# Side-chain replacements in a minibinder against a peptidoglycan binding-like domain

The target was a peptidoglycan binding-like domain-containing protein from unclassified Candidatus Omnitrophota.

Target sequence: MLESKKDYALKAKQTKQKDAKKAEFRPTTKEIQTALKNAGFDPGSFDGKMGPRTRQAIKDFQKSKGLVPDGVVGPKTWASLGKYL

Starting binder sequence: QSLREIMERMLRQMREIANQFQGEEAEEMRGSVLTLQNWVEEAETEEQLRDTLDIIENNKRRMEAALEALRQ

Computed backbone of the complex, before any changes:
């Protein structure tokens, strides 16, 4: 039973790594802006470019989730923010 | 040296700091550096570069403090 769960988790991890190589490395700025808007944080513009409004929205989102409000969408932030894409 | 070259050097230094860590913390640092690199590449104006520079400086300072704490 425990080994069956480990085999499933290992396979899911391998699939996630494959998909991450294609997609996760790249939350595009437009995806970040879309996810922020959907989460209730106004990024200002949706032009796919970083600016002060989008940066502040990232920090505000991070604060709302108990994340470090460093203004950068790293893996921790994206694990939470990407759900709103 | 151009502003872009300075920022790219700062990002390289941050990657070197990340290499001193392992596991989830190192992955978090590397992922953050990659996002910042993308923003530097996407920047089309000096204003956009300077906005990104502020974030890079703050994050580099955080990583340097974490490295210092690790070595205590």
């Amino acid at each position: 039973m425990l080994e069956s769960k480990k085999d499933y988790a290992l396979k899911a991890k391998q699939t996630k790594q494959k998909d991450a190589k294609k997609a996760e490395f790249r939350p595009t700025t437009k995806e970040i802006q879309t996810a922020l808007k959907n989460a209730g944080f106004d990024p200002g513009s949706f032009d796919g470019k970083m600016g002060p409004r989008t940066r502040q929205a990232i920090k505000d989102f991070q604060k709302s989730k108990g994340l470090v409000p460093d203004g950068v969408v790293g893996p921790k932030t994206w694990a939470s923010l990407g759900k709103y894409l | 040296q151009s502003l872009r070259e300075i920022m790219e050097r700062m990002l390289r230094q941050m990657r070197e700091i990340a290499n001193q860590f392992q596991g989830e913390e190192a992955e978090e640092m590397r992922g953050s550096v990659l996002t910042l690199q993308n923003w530097v590449e996407e920047a089309e104006t000096e204003e956009q570069l300077r906005d990104t520079l502020d974030i890079i400086e703050n994050n580099k300072r955080r990583m340097e403090a974490a490295l210092e704490a690790l070595r205590q």

All structures and binding outcomes described here were computed, not measured.

## 1. N38F/E42L

In the binder's second helix, Asn38 had no steady target contact, while Glu42 hydrogen-bonded to target Thr29. The N38F/E42L mutant was predicted to fall far short of the starting design, which remained the running best. It could not be placed reliably on the target. Leucine cannot form the glutamate's hydrogen bond, though either replacement could have been responsible.

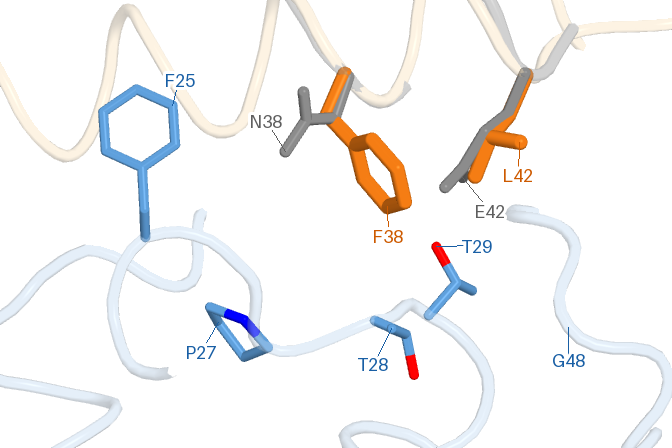
N38F/E42L with target Pro27, Thr28 and Thr29; old side chains are gray, new ones orange and target residues blue. Throughout, dashed lines are the polar contacts of just the one model drawn; the discussion ignores those that don't recur across predictions.

## 2. G31D/I55Y

Binder Gly31, in helix 2, grazed target Gly74 and Pro75, and Ile55, in helix 3, rested against target Arg55. Predicted binding worsened sharply with G31D/I55Y. No dependable complex emerged, perhaps because the larger side chains crowded the interface.

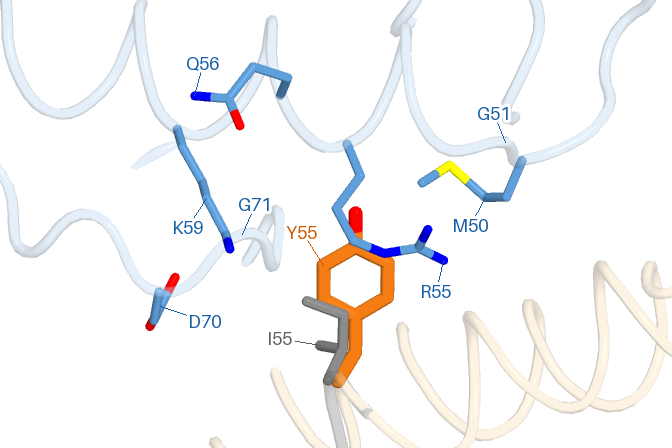
I55Y with target Arg55, Asp70 and Gly71.

## 3. E24R/E44S

Binder Glu24, in helix 2, had no stable partner, whereas loop residue Glu44 formed a salt bridge with target Lys49. In the E24R/E44S mutant, modelled recognition was far poorer than in the running best. The binding geometry was uncertain, but removing two acids and adding an arginine may have suited this basic surface badly.

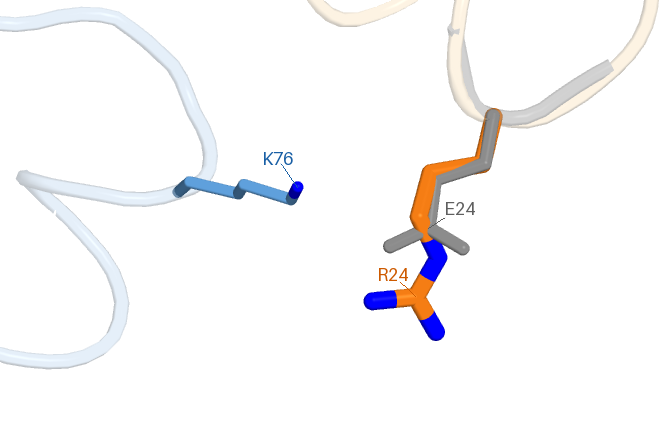
E24R with target Lys76.

## 4. I55Q/R62Y

In binder helix 3, Ile55 lay against target Arg55, and Arg62 against target Asp70. With I55Q/R62Y, the binder was expected to bind much less tightly. No reliable arrangement was found, so contacts could not explain the loss.

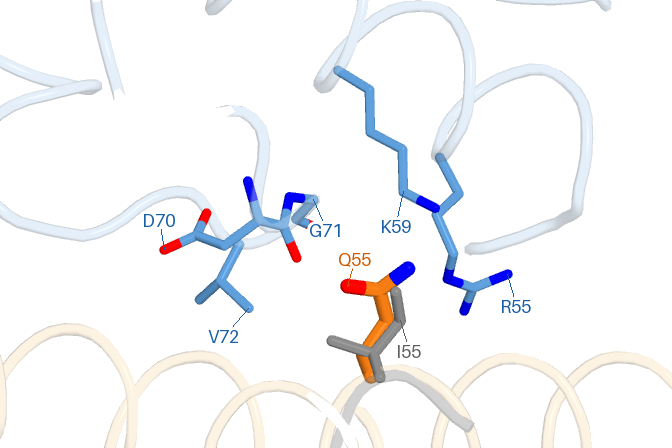
I55Q with target Arg55, Asp70 and Val72.

## 5. E44D/A69R

Binder Glu44 paired with target Lys49, and Ala69, late in helix 3, had no lasting contact. With E44D/A69R installed, the binder was predicted to be superior and became the running best.

Asp44 kept the salt bridge. Binder Glu42 gained a backbone hydrogen bond with target Lys49, and binder Asp51 a salt bridge with target Arg55. Binder Thr35 lost its packing against target Val72, and binder Asn59 its hydrogen bond to target Asp70. Since Arg69 found no partner, the shorter loop acid may have reseated the binder, although it was not tested alone.

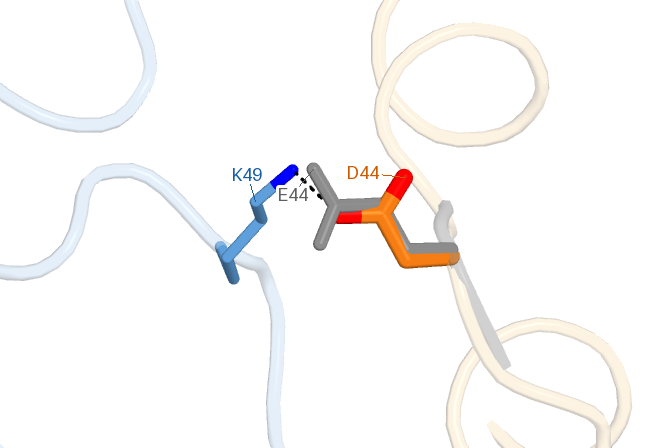
E44D with target Lys49.

## 6. T35L/L36M

In binder helix 2, Thr35 touched target Val73 and hydrogen-bonded to its backbone, while Leu36 met target Val72. In silico, T35L/L36M greatly lowered predicted affinity. The mutant had no well-defined placement; loss of the threonine hydroxyl was one plausible cause.

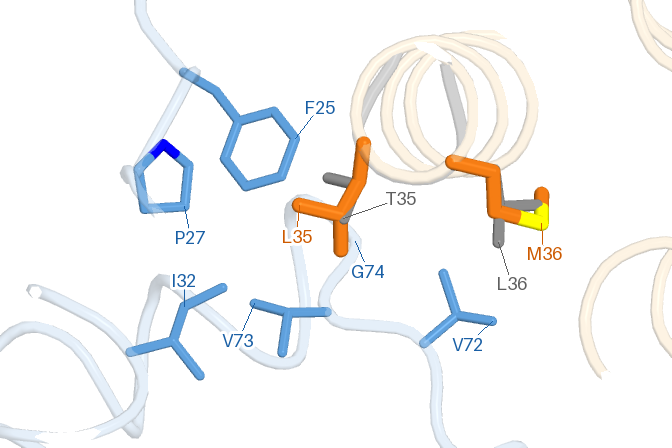
T35L/L36M with target Phe25, Val72 and Val73.

## 7. W39N/T52N

Binder Trp39, in helix 2, hydrogen-bonded to target Thr29 and lay against target Met50, Ile58 and Val72; Thr52, in binder helix 3, made no steady contact. W39N/T52N was predicted to outperform the running best and was carried forward.

Asn39 still touched target Met50, and both asparagines hydrogen-bonded to target Arg55, which lost a salt bridge with binder Asp54. Amide oxygens are good acceptors for arginine, and these bonds may have outweighed the lost aromatic packing.

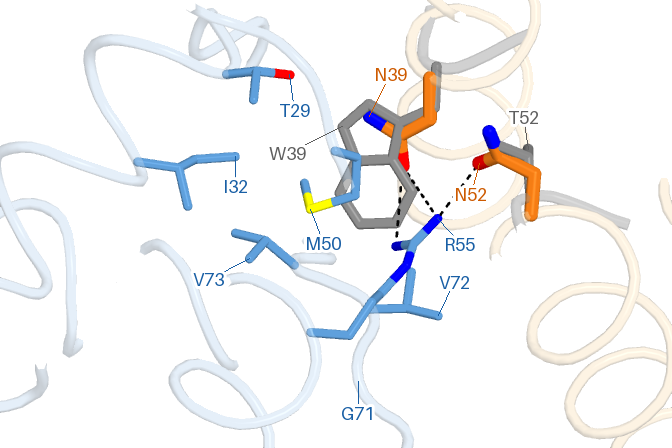
W39N/T52N with target Thr29, Met50 and Arg55.

## 8. L36A/E47H

Binder Leu36 contacted target Val72, and Glu47, early in helix 3, contacted target Pro52. The computed verdict on L36A/E47H was much weaker binding. No trustworthy complex resulted. Alanine may have been too short to reach the valine, though the histidine could also have contributed.

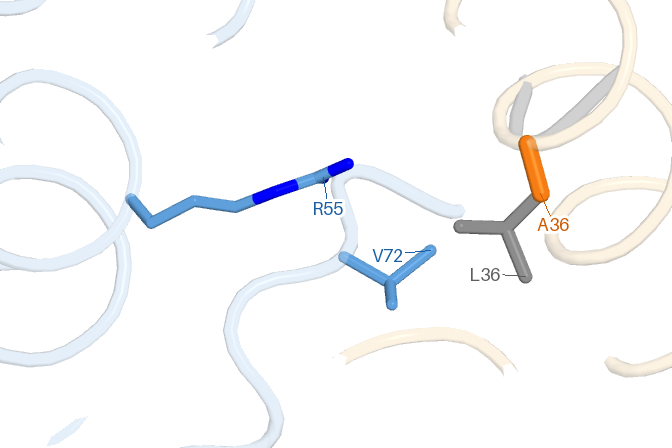
L36A with target Arg55 and Val72.

## 9. L34Y/I55A

Binder Leu34, in helix 2, had no consistent contact, and binder Ile55 lay against target Arg55. In the L34Y/I55A mutant, predicted recognition improved over the running best, and both replacements were kept.

Tyr34 reached target Arg26, while Ala55 still touched target Arg55. Binder Thr35 shifted its packing from target Val73 to Phe25, and binder Glu42 settled against target Lys49. An aromatic ring beside an arginine, reduced bulk at position 55, or both may have helped.

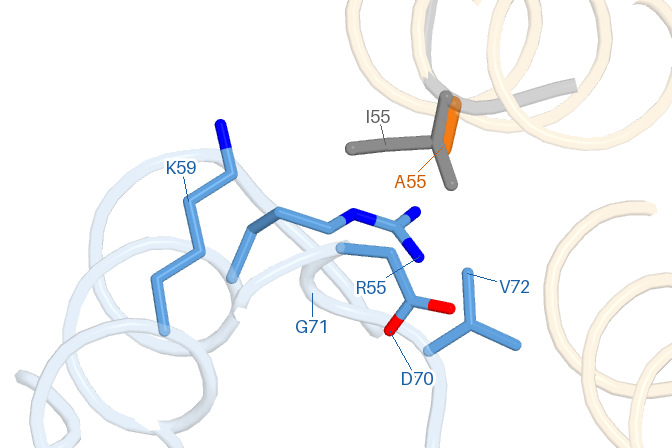
I55A with target Arg55, Gly71 and Val72.

## 10. Y34Q/N38S

Binder Tyr34 leaned on target Arg26, and binder Asn38 only brushed target Pro27. With Y34Q/N38S, the binder was expected to bind about as tightly, so the running best stood. Gln34 kept the arginine contact, Ser38 had no steady partner, and binder Thr35 returned to packing against target Val73. A ring at position 34 therefore seemed dispensable.

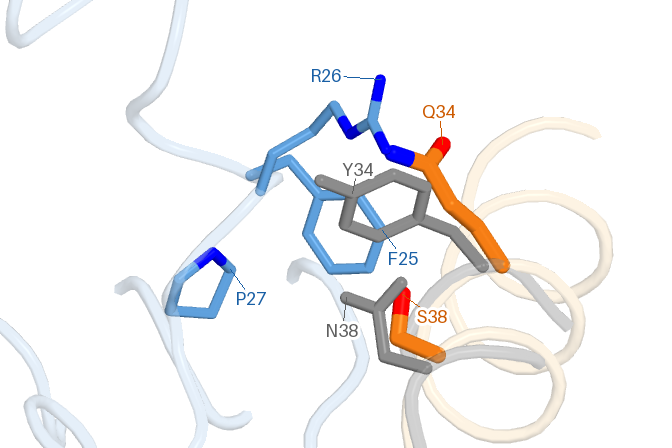
Y34Q/N38S with target Phe25, Arg26 and Pro27.

## 11. N39D/D51T

In the running best, Asn39 now hydrogen-bonded to target Thr29 and touched target Met50. Binder Asp51 lay against target Gly51, Pro52 and Arg55, forming a salt bridge with the last. With N39D/D51T installed, the binder was predicted to be roughly equivalent and was not adopted.

Thr51 retained only the glycine and proline contacts, while Asp39 stayed on target Met50 and paired with target Arg55. One salt bridge may have compensated for the other.

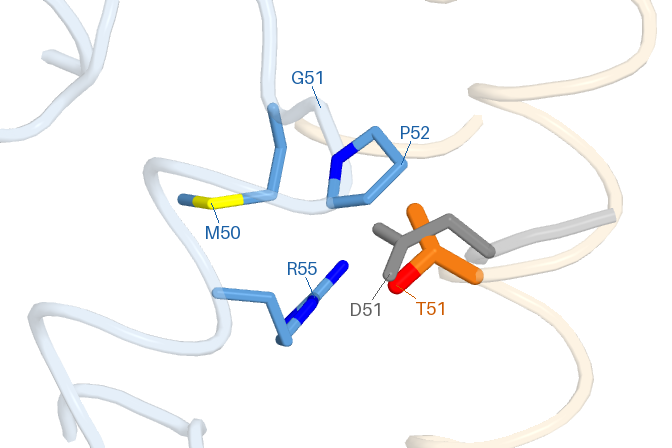
D51T with target Gly51, Pro52 and Arg55.

## 12. S32L/N39L

Binder Ser32, in helix 2, skimmed target Val72, Gly74 and Pro75, and binder Asn39 engaged target Thr29 and Met50. In silico, S32L/N39L reduced the expected affinity substantially.

Leu32 pressed against target Val72 and Gly74, and Leu39 against target Met50, but target Thr29 lost its hydrogen bonds to binder positions 39 and 42. Extra nonpolar contact apparently could not replace them.

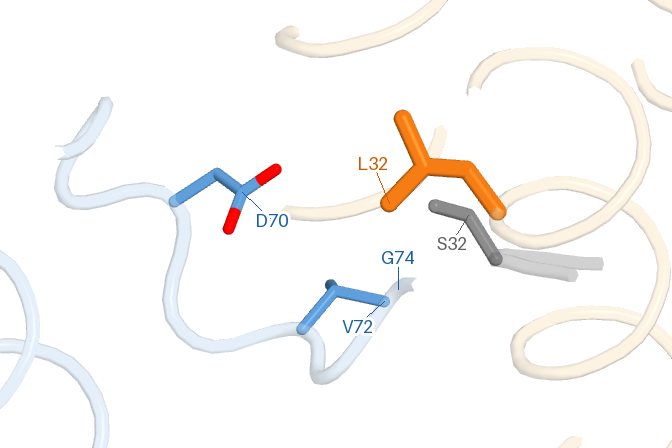
S32L with target Asp70, Val72 and Gly74.

## 13. N38W/A55K

Binder Asn38 scarcely reached target Pro27, and binder Ala55 sat against target Arg55. N38W/A55K was predicted to underperform the running best by a wide margin. Its position on the target was unresolved. Lysine may have repelled the arginine, or tryptophan may have lacked room.

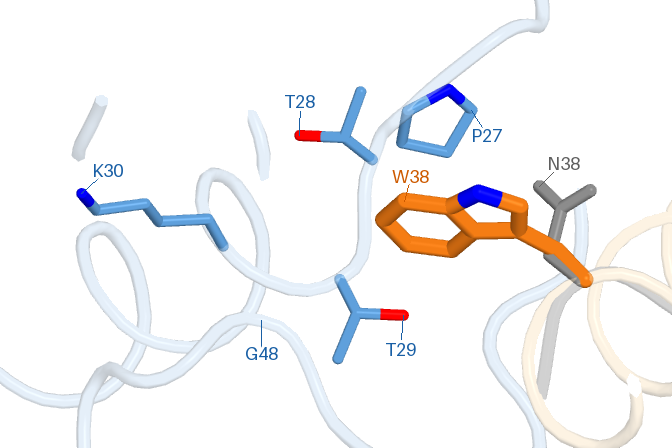
N38W with target Pro27, Thr28 and Thr29.

## 14. A55L/N59M

In binder helix 3, Ala55 touched target Arg55, and Asn59 lightly met target Asp70 and Val72. Modelled binding worsened with A55L/N59M.

Leu55 spread across target Arg55, Gly71 and Val72, Met59 reached the same valine, and binder Asn52 gained contacts with target Met50. However, binder Asn39, Glu47 and Gln48 lost interactions with target Thr29, Pro52 and Lys49, respectively, suggesting that the added bulk shifted the binder.

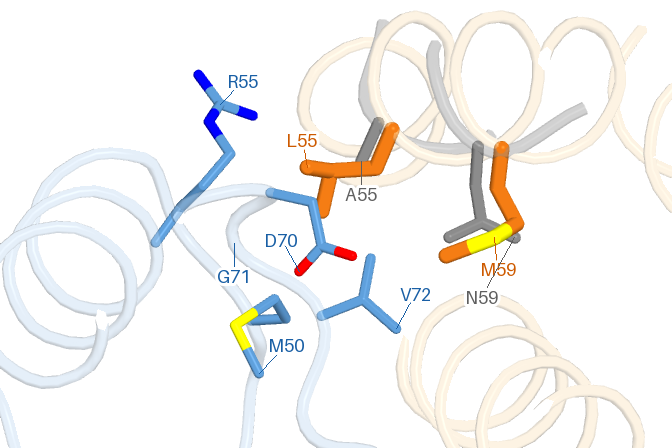
A55L/N59M with target Arg55, Gly71 and Val72.

## 15. N59T/E64A

Binder Asn59 made only glancing contact with target Asp70 and Val72, and Glu64, further along helix 3, had no steady partner. In the N59T/E64A mutant, predicted recognition roughly equalled that of the running best, which was retained. Thr59 grazed target Val72 and Ala64 stayed unengaged. Binder Arg62 gained a salt bridge with target Asp70, without evident net benefit.

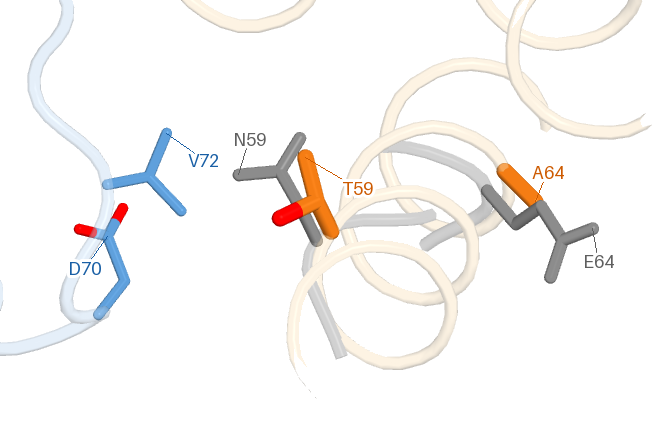
N59T/E64A with target Asp70 and Val72.

## 16. N39F/R62M

Binder Asn39 hydrogen-bonded to target Thr29 and touched target Met50, while binder Arg62 brushed target Val68 and Asp70. With N39F/R62M, the binder was expected to bind less tightly.

Phe39 kept the methionine contact without the hydrogen bond, and Met62 remained peripheral. Losing that bond was a likely cost, though removing a positive charge near target Asp70 may also have mattered.

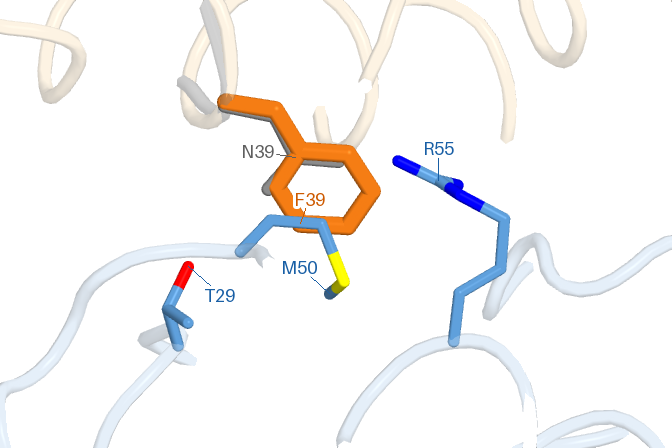
N39F with target Thr29, Met50 and Arg55.

## 17. E42R/D51P

Binder Glu42 hydrogen-bonded to target Thr29 and lay against target Lys49; binder Asp51 touched target Gly51 and Pro52 and paired with target Arg55. With E42R/D51P installed, the binder was predicted to be far inferior. No credible bound arrangement was obtained. Charge reversal beside the lysine, loss of the salt bridge and proline's distortion of helix 3 were all possible causes.

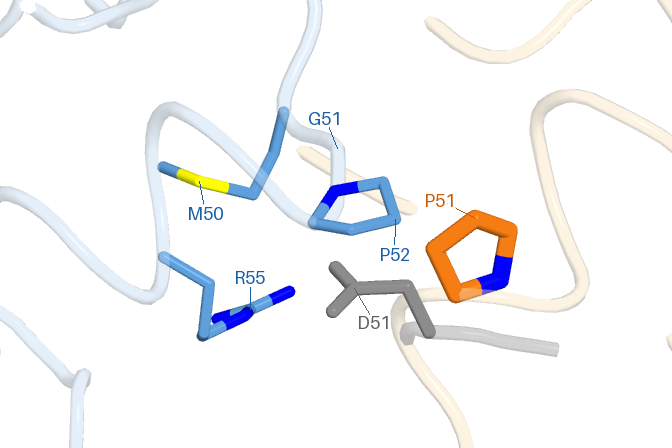
D51P with target Gly51, Pro52 and Arg55.

## The final design and what the predictions favored

The best design overall was mutant 9, carrying L34Y/W39N/E44D/T52N/I55A/A69R. It was predicted to bind far better than the starting design, with a confidently modelled interface.

Final binder sequence: QSLREIMERMLRQMREIANQFQGEEAEEMRGSVYTLQNNVEEADTEEQLRDNLDAIENNKRRMEAALERLRQ

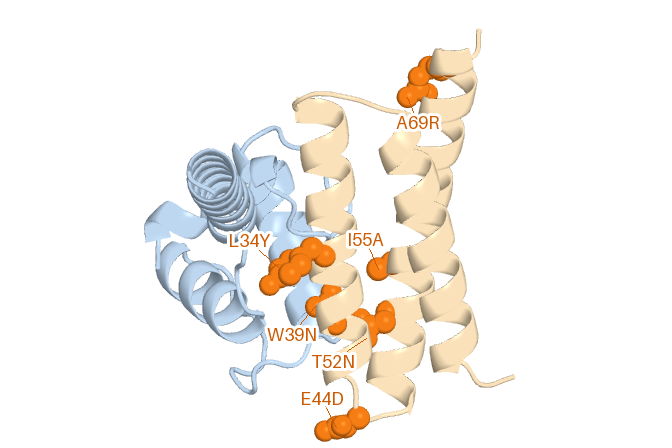
The final complex, with the target pale blue, the binder pale orange and side chains that differ from the start as orange spheres.

The predictions favored a polar, acidic binder face opposite target Thr29, Lys49 and Arg55. On the binder, this meant a small polar residue at 39, glutamate at 42, aspartate at 44, asparagine at 52, and an acid within reach of the arginine, at 51 or alternatively 39. Binder Thr35 supplied a hydrogen bond to the backbone of target Val73, and Leu36 a nonpolar contact with target Val72. Binder Glu28, never varied, bonded to the backbone of target Lys76. Alanine suited binder position 55, while 34 tolerated tyrosine or glutamine.

The predictions disfavored mutants with large aromatics at binder position 38, hydrophobic residues at 39, bulk or positive charge at 55, changes at 35 or 36, or loss of the acids at 42 and 44. Because every replacement was made as one of a pair, these preferences for individual positions remained inferences.